The starting design was an antibody Fv modelled against a TusA-related sulfurtransferase from Bacillota. It sat across the target's β-strands, with both chains contributing. All structures and changes in binding described here came from computation, not experiment.

Target sequence: MAKIDVRGMSCPQPILMTKNAIKSNPQSIEVLVDDNTAKNNVSRFLKNSGYQLTIEDMDEEYLIRAKK

Starting design: VH: EVQLVESGGGLVQPGGSLRLSCAASGFTFSSSDMNWVRQAPGKGLEWVGEIQNKAGGSTTHYAESVKGRFTISRDDSKNSLYLQMNSLKTEDTAVYYCARILWRPPRKASENENKAPWGQGTTVTVSS VL: DIVMTQTPLSLSVTPGQPASISCKSSQSLLNTIVSRFLNWVLQKPGQSPQRLIYETSNRDSGVPDRFSGSGSGTDFTLKISRVEAEDVGVYYCMQVGSLPTFGQGTKLEIK

Modelled complex:
Amino acid sequence: MAKIDVRGMSCPQPILMTKNAIKSNPQSIEVLVDDNTAKNNVSRFLKNSGYQLTIEDMDEEYLIRAKK
Amino acid sequence: EVQLVESGGGLVQPGGSLRLSCAASGFTFSSSDMNWVRQAPGKGLEWVGEIQNKAGGSTTHYAESVKGRFTISRDDSKNSLYLQMNSLKTEDTAVYYCARILWRPPRKASENENKAPWGQGTTVTVSS
Amino acid sequence: DIVMTQTPLSLSVTPGQPASISCKSSQSLLNTIVSRFLNWVLQKPGQSPQRLIYETSNRDSGVPDRFSGSGSGTDFTLKISRVEAEDVGVYYCMQVGSLPTFGQGTKLEIK
């Protein structure tokens, strides 16, 4: 299980930190973002990396939960 | 106002089973990941397991020491968390706490949604 | 598992004097900001644990400002600027950036 809080970070940091986190090939990862662009980009990257996602909308913040 | 209350502890023989309950109030239980933590007599805190919120599919994770023997479940309609303990060992003797362990404190939520309460604990004794 | 190591395991402090507790994690929480995942928990005698500090330095509601947390990377510190009798108990650091793990605890007593 890996957890990544990238709220307050600007492009490209949310994707770069997510990419680095999945280098260890975790069975699950959770990524907390605070804008729609980061949500979309991180979600697309994780889907393309073989994860199945759920996204929780938390009043302008988003928790992306990804599992293999 | 935010409160967790455990029940169901007791004395049980090795190999036995016990079911703990935790009643929650004062926060949005169905949106919360919930945890069990235990403390053996005279020892420190040990995480037992978690159950994720409804949006996370109520997914569970366990400490290696209890995996396969303990099962966490929740009933969001009753604001209740459960721990089913099977194949109990003497090393499972502890005070068991339910807790809201919050890894992602919300920026805009009410004060209650940033609270991380622990219950008062319930004692489990596994002894011959 | 991320091992959290606290020092000292026991402190005996004269009222009004400062106290300092160190917590070290066995690894940086890779791919995350470790400071956002480090909590301090206090268990007073006969009581259940209570969160004291979250995200390394944020005091929980009702926690006096004589408590301060700091740190980064793998090294974290809890300081009490002037210890009072009500501060006795066992202090645990806890990481929440993976499956939660606790330090061994530091027992604070009054001399």

Residues are numbered sequentially along each chain, not by an antibody scheme. CDR-H2 lay against target Glu56, Arg65 and Lys67, while CDR-H3 reached target Glu30, Leu32 and Leu63. The light chain mainly met the target's N-terminal stretch, from Lys3 to Met9. Each variant was compared with the parent sequence, meaning the best design up to that point.

## Variant 1: heavy Gly56Asp + Arg107Leu

Heavy Gly56 in CDR-H2 grazed target Arg65 and Lys67, and heavy Arg107 in CDR-H3 leaned against the like-charged target Arg7. Replacing both was predicted to diminish binding greatly. No reliable pose emerged, so the contacts offered no explanation, and neither edit could be singled out.

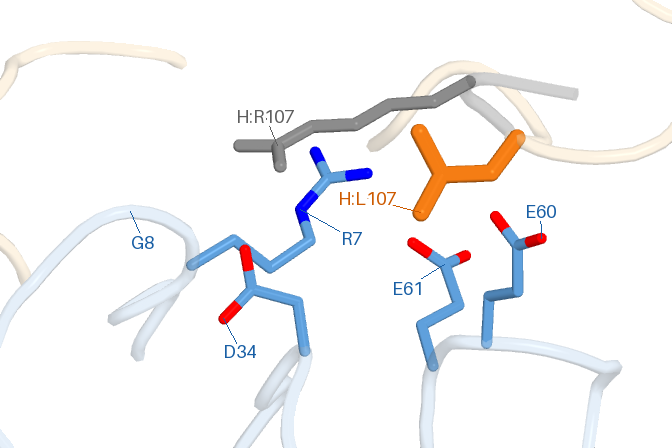
Heavy Arg107Leu, with the old side chain in gray, the new in orange, and target residues including Arg7, Asp34 and Glu61 in blue. These views use one predicted model apiece and draw its polar contacts as dashes; the text follows the consensus of the predictions, so the two can differ.

## Variant 2: heavy Thr59Trp

Heavy Thr59 in CDR-H2 rested on target Lys67 and hydrogen-bonded to it. Tryptophan brought a large predicted gain and entered the parent sequence. It spread over target Gln52, Thr54, Arg65, Ala66 and Lys67, while CDR-L1 contacts also shifted. The broad ring probably buried enough surface across two neighboring strands to outweigh the lost hydrogen bond.

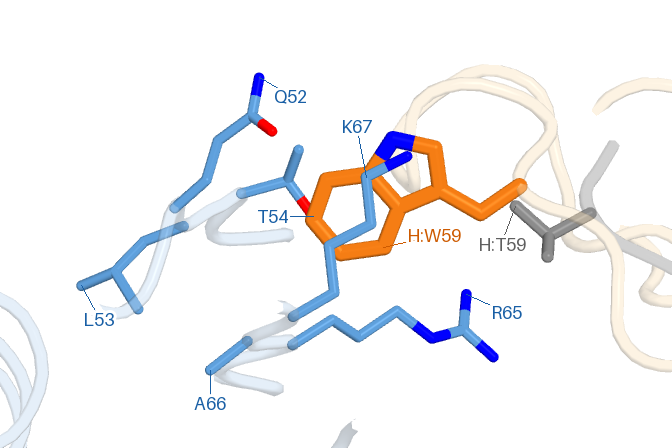
Heavy Thr59Trp beside target Gln52, Thr54, Arg65 and Lys67.

## Variant 3: heavy Asn53Ser + Trp59Thr

Heavy Asn53 in CDR-H2 hydrogen-bonded to target Glu56 and Arg65, near the patch covered by heavy Trp59. The double edit ranked far worse. Serine kept only the bond to target Arg65, and threonine reached only target Lys67. Undoing the previous edit could plausibly account for the loss, leaving the serine's share unknown.

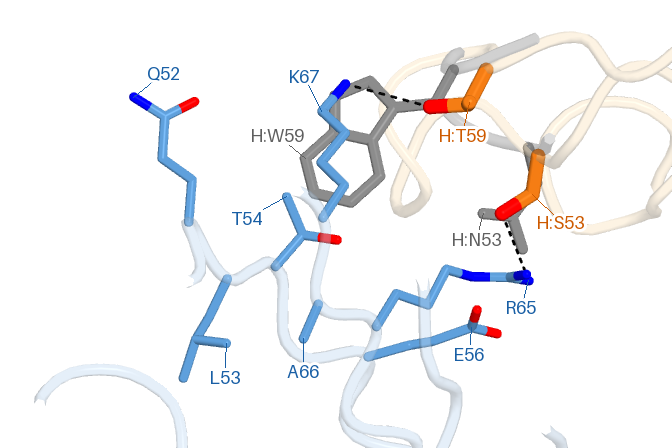
Heavy Asn53Ser + Trp59Thr with target Thr54, Glu56, Arg65 and Lys67.

## Variant 4: heavy Trp103His

In CDR-H3, heavy Trp103 nestled among target Lys3, Glu30, Leu32 and Leu63, with a hydrogen bond to the glutamate. Histidine was computed to be unfavorable. It retained that bond and the lysine contact but reached neither leucine, suggesting that the larger ring's hydrophobic coverage mattered.

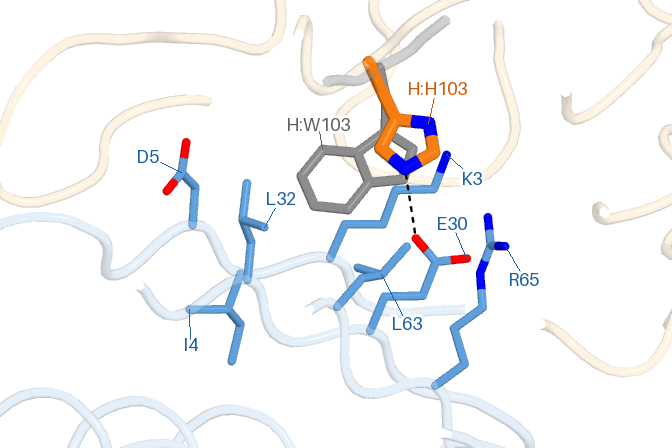
Heavy Trp103His among target Lys3, Glu30, Leu32 and Leu63.

## Variant 5: light Val34Ser

Light Val34 in CDR-L1 had no persistent contact with the target. Serine left predicted binding essentially unchanged and was not retained. It too stayed clear of the target, which probably explained the indifference to polarity.

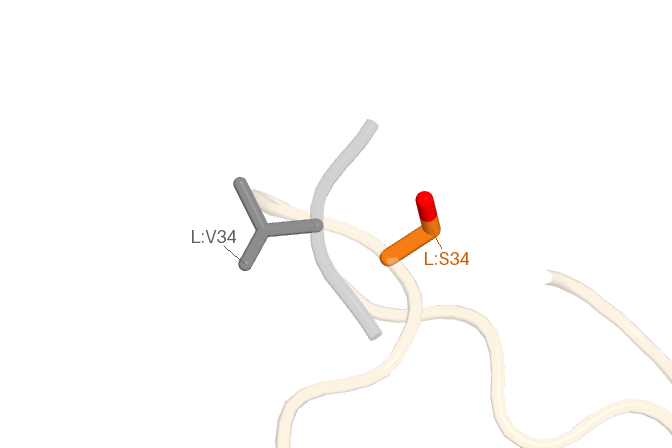
Light Val34Ser, with no target residue near enough to draw.

## Variant 6: light Gly97Ala

Light Gly97 in CDR-L3 shared a backbone-to-backbone hydrogen bond with target Lys3. The alanine variant ranked about level, so the parent sequence stood. The bond survived, and there was apparently room for a methyl group.

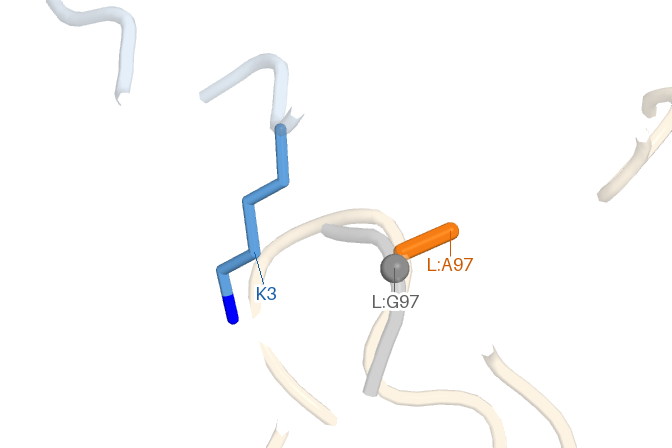
Light Gly97Ala next to target Lys3.

## Variant 7: heavy Arg107His

In this parent sequence, heavy Arg107 touched target Arg7 and formed salt bridges with target Asp34 and Glu61. Histidine was computed to be neutral and was left behind. It settled against target Met58 and Asp59 instead. Those contacts, with relief from the neighboring positive charge, may have offset the missing salt bridges.

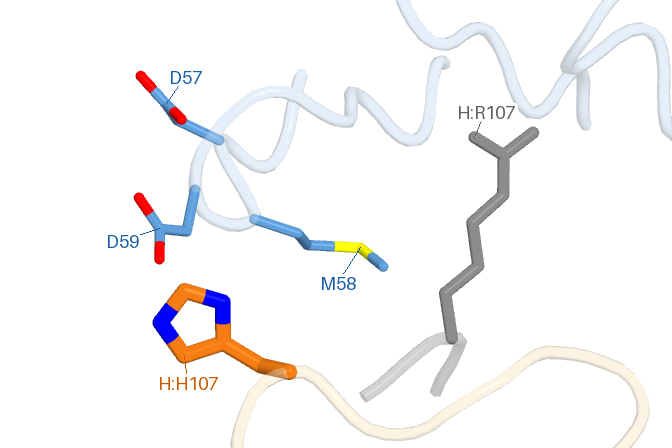
Heavy Arg107His near target Asp57, Met58 and Asp59, with the old binder overlaid on the new pose.

## Variant 8: heavy Gly56Glu

Heavy Gly56 now brushed target Thr54 and Arg65. Glutamate was predicted to impair binding severely. It hydrogen-bonded to target Thr54, lay against Arg65 and made a backbone hydrogen bond to Lys67. However, heavy Asn53 lost both its hydrogen bonds, and heavy Ala55 left target Glu56. Making room for a side chain seemed to unseat the neighboring part of the loop.

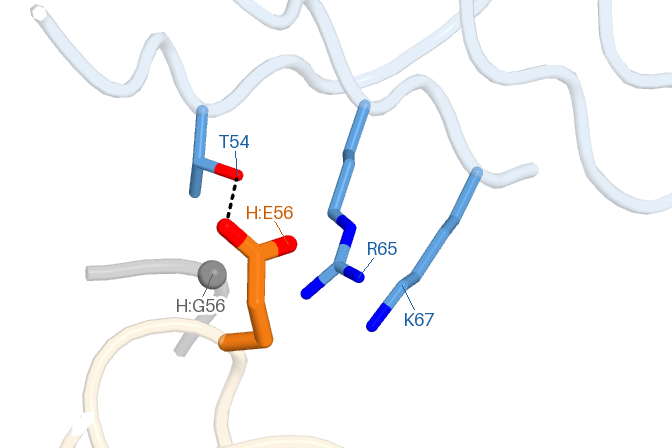
Heavy Gly56Glu with target Thr54, Arg65 and Lys67.

## Variant 9: heavy Gln52Val

Heavy Gln52 in CDR-H2 hydrogen-bonded to target Glu30 and Arg65 and lay along the latter. Valine was predicted to improve binding and was carried forward. It kept only the packing against the arginine, but new hydrogen bonds joined the heavy Gly56 backbone to target Thr54 and light Thr32 to the target Asp5 backbone. A nonpolar residue may have cost less to bury, or allowed the loops to settle better.

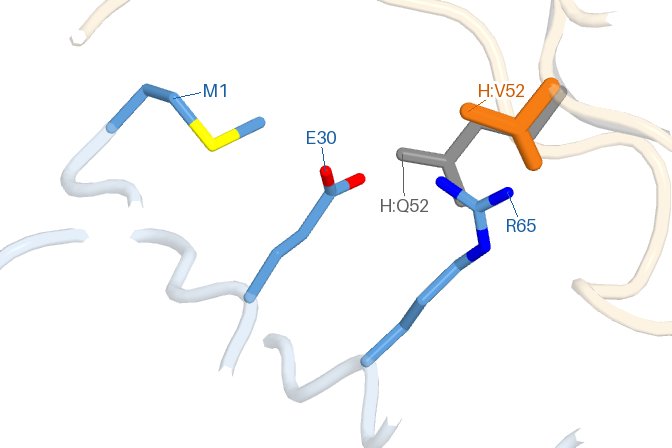
Heavy Gln52Val near target Met1, Glu30 and Arg65.

## Variant 10: heavy Lys108Val + light Ser98Thr

Heavy Lys108 in CDR-H3 scarcely reached target Asp59. Light Ser98 in CDR-L3 hydrogen-bonded to the backbone of target Met1 and, through its own backbone, to target Lys3. The pair made no appreciable predicted difference and was not kept. Valine found no lasting partner, while threonine preserved the Lys3 bond, which needed no particular side chain.

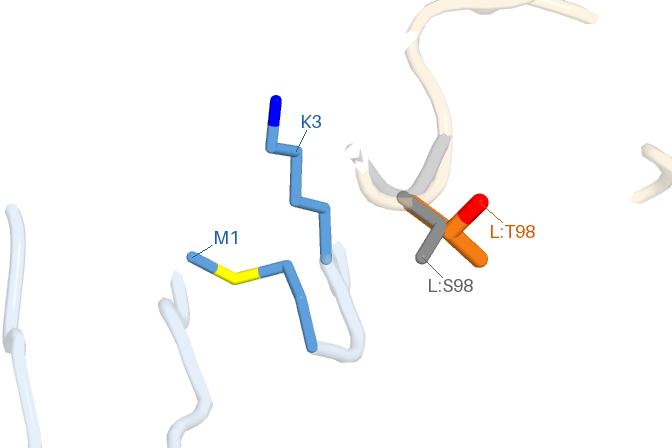
Light Ser98Thr beside target Met1 and Lys3.

## Variant 11: heavy Arg104Met + light Gly97Arg

Heavy Arg104 in CDR-H3 lay on target Leu32 and Leu63, close to the positive charge of target Arg65, and light Gly97 held its backbone bond to target Lys3. This variant ranked much like the parent sequence and did not replace it. Methionine touched only target Leu32, and the new arginine skimmed the target's first strand without the backbone bond. Any benefit from removing repulsion could have been cancelled by the lost contacts, but the two edits were not separated.

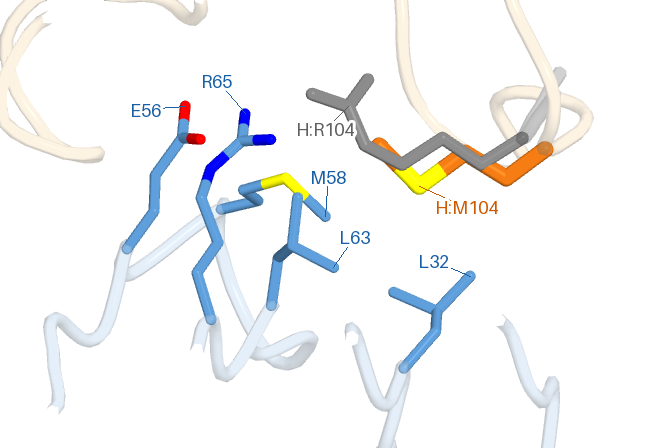
Heavy Arg104Met with target Leu32, Met58, Leu63 and Arg65.

## Variant 12: heavy Val52Trp

Heavy Val52 contacted only target Arg65. Tryptophan gave neither a predicted gain nor a loss, so valine stayed. The ring added target Met1 and Glu30, but heavy Gly56 lost its bond to target Thr54, and heavy Trp59 parted from target Arg65. The extra bulk apparently traded one set of contacts for another.

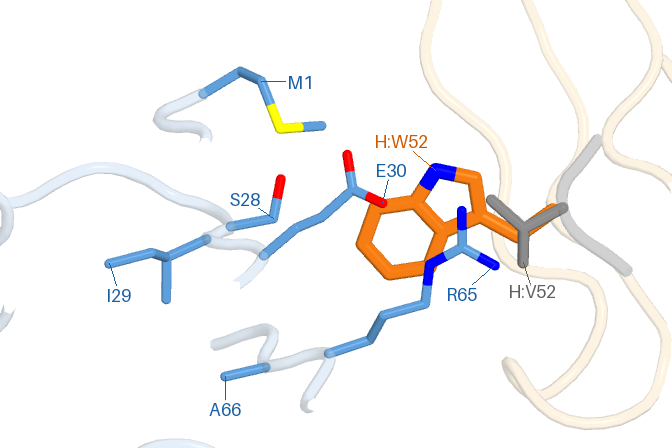
Heavy Val52Trp among target Met1, Ser28, Glu30 and Arg65.

## Variant 13: light Thr32Ile

Light Thr32 in CDR-L1 touched target Asp5, Val6 and Met9 and hydrogen-bonded to the Asp5 backbone. Predicted binding held steady with isoleucine, which was not adopted. It lay against target Met9 and the helical Met17, perhaps replacing the polar contact with hydrophobic packing of similar worth.

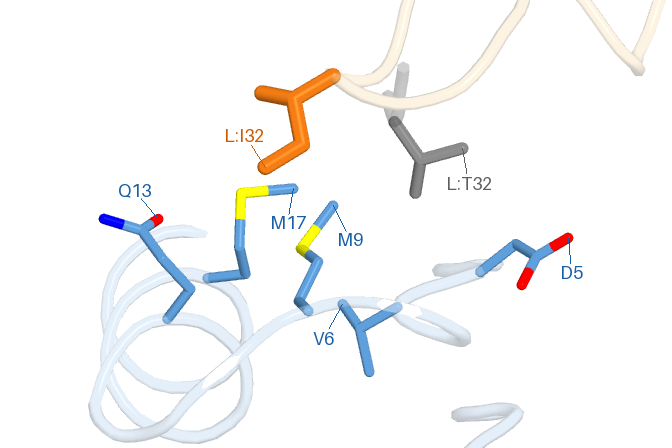
Light Thr32Ile near target Asp5, Val6, Met9 and Met17.

## Variant 14: heavy Asn53Arg + light Phe37Ile

Heavy Asn53 bridged target Glu56 and Arg65, and light Phe37 in CDR-L1 rested on target Lys3. Together the edits were computed to be strongly unfavorable. The arginine formed a salt bridge with target Glu56 but approached the like-charged Arg65, and the isoleucine fell out of contact. Heavy Trp103 and Arg104 also left target Leu63. Repulsion and lost packing were both plausible causes, so neither edit could be blamed alone.

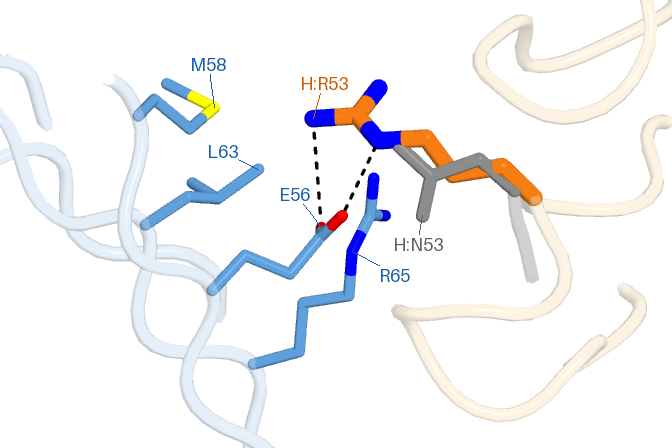
Heavy Asn53Arg with target Glu56, Met58, Leu63 and Arg65.

## Variant 15: light Val34Ser

In the parent sequence carrying heavy Val52, light Val34 came just within reach of target Asp5 and Arg7. Serine again ranked about the same and was set aside. It made no stable contact, consistent with a position at the fringe of the interface.

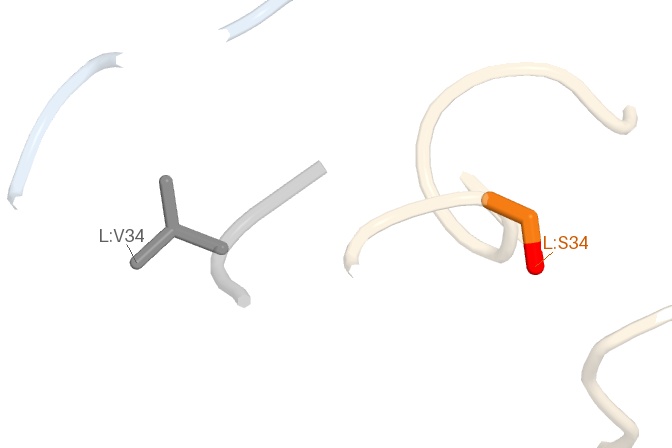
Light Val34Ser, with the old binder overlaid on the new pose and no target residue close enough to show.

## Variant 16: heavy Arg104Phe + Glu111Gly

Heavy Arg104 still lay on target Leu32 and Leu63 near Arg65, while heavy Glu111, also in CDR-H3, had no regular target partner. The combination was predicted to boost binding and became the parent sequence. Phenylalanine covered both leucines and target Met58, and glycine stayed out of contact. Heavy Arg107 also left target Arg7 and formed a salt bridge with target Glu60.

The ring probably suited this hydrophobic patch, removing a repulsive charge while covering more than methionine had. Neither edit was tested alone, however, and glycine might have helped by changing the loop's shape.

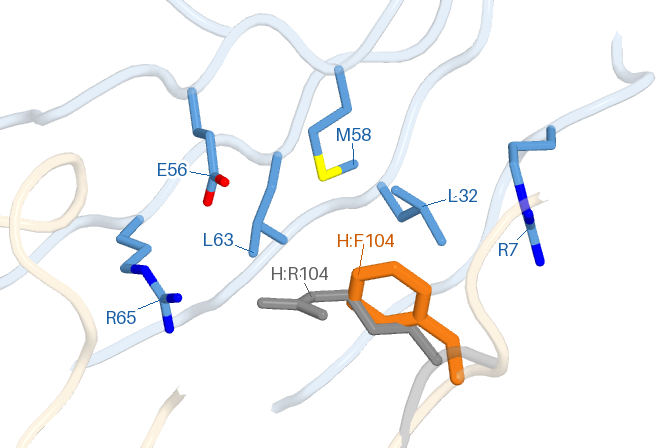
Heavy Arg104Phe among target Leu32, Met58, Leu63 and Arg65.

## Variant 17: heavy Gly56Gln

The backbone of heavy Gly56 was hydrogen-bonded to target Thr54. Glutamine produced a large predicted loss. It touched target Thr54, Glu56 and Arg65, with hydrogen bonds to that arginine and the target Leu63 backbone. Meanwhile, heavy Ala55 came away from target Glu56, and heavy Trp59 from target Gln52. Since this neutral residue fared as poorly as glutamate, bulk or backbone geometry seemed a likelier cause than charge.

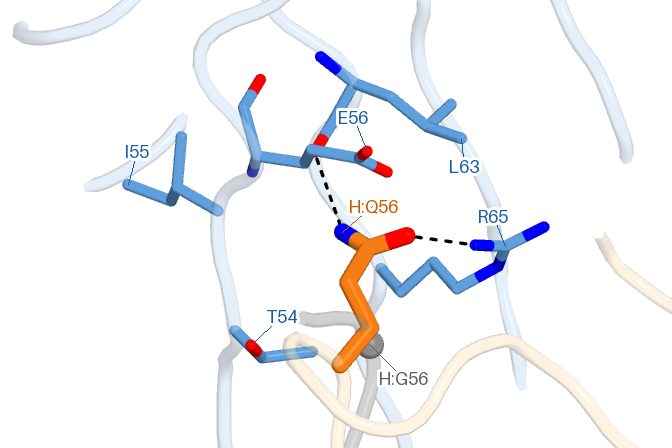
Heavy Gly56Gln beside target Thr54, Glu56, Leu63 and Arg65.

## Variant 18: heavy Trp59Thr

Heavy Trp59 spanned target Gln52 to Thr54 on one strand and Arg65 to Lys67 on the next. Restoring threonine ranked far worse. Only a glancing contact with target Lys67 remained, and heavy Gly56 lost its bond to target Thr54. This isolated reversal supported the idea that broad coverage here helped seat CDR-H2.

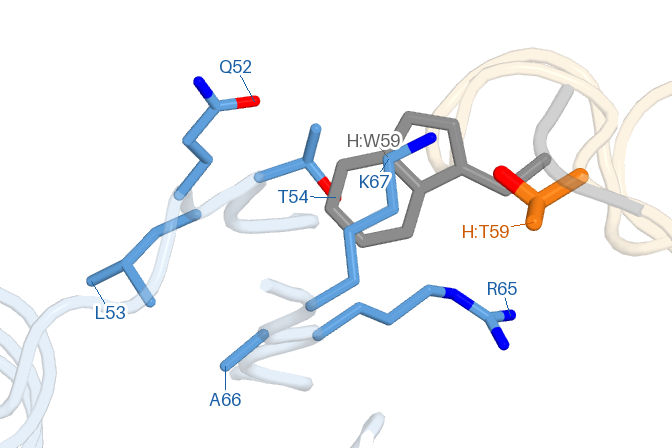
Heavy Trp59Thr with target Gln52 to Thr54 and Arg65 to Lys67.

## The resulting design

Variant 16 was the best overall, carrying heavy Gln52Val + Thr59Trp + Arg104Phe + Glu111Gly and an unchanged light chain. It ranked far better than the starting design, and its interface was predicted with confidence.

Final design: VH: EVQLVESGGGLVQPGGSLRLSCAASGFTFSSSDMNWVRQAPGKGLEWVGEIVNKAGGSWTHYAESVKGRFTISRDDSKNSLYLQMNSLKTEDTAVYYCARILWFPPRKASGNENKAPWGQGTTVTVSS VL: DIVMTQTPLSLSVTPGQPASISCKSSQSLLNTIVSRFLNWVLQKPGQSPQRLIYETSNRDSGVPDRFSGSGSGTDFTLKISRVEAEDVGVYYCMQVGSLPTFGQGTKLEIK

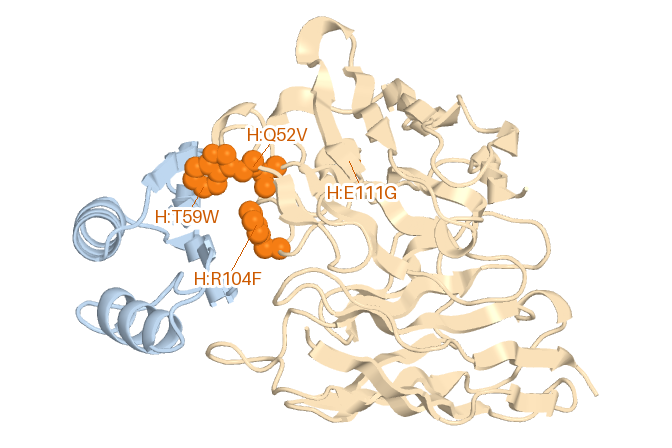
The final complex, with the target in pale blue, the binder in pale orange and the side chains that differ from the start as orange spheres.

Overall, the predictions favored aromatic coverage of the target's strands. The clearest case was tryptophan at heavy 59, over target Thr54, Arg65 and Lys67. Tryptophan was also preferred to histidine at heavy 103, combining packing near target Leu32 with a hydrogen bond to target Glu30. Phenylalanine at heavy 104, tested only alongside heavy Gly111, suited the adjoining hydrophobic patch, and heavy 52 did well with either valine or tryptophan. The light chain supplied backbone hydrogen bonds to target Lys3 and tolerated modest edits at light 32, 34, 97 and 98.

The predictions argued against shrinking the tryptophans at heavy 59 and 103 and, less certainly, against replacing heavy Asn53, which was only ever edited together with another residue. They strongly favored keeping glycine at heavy 56, where longer side chains made contacts of their own at their neighbors' expense.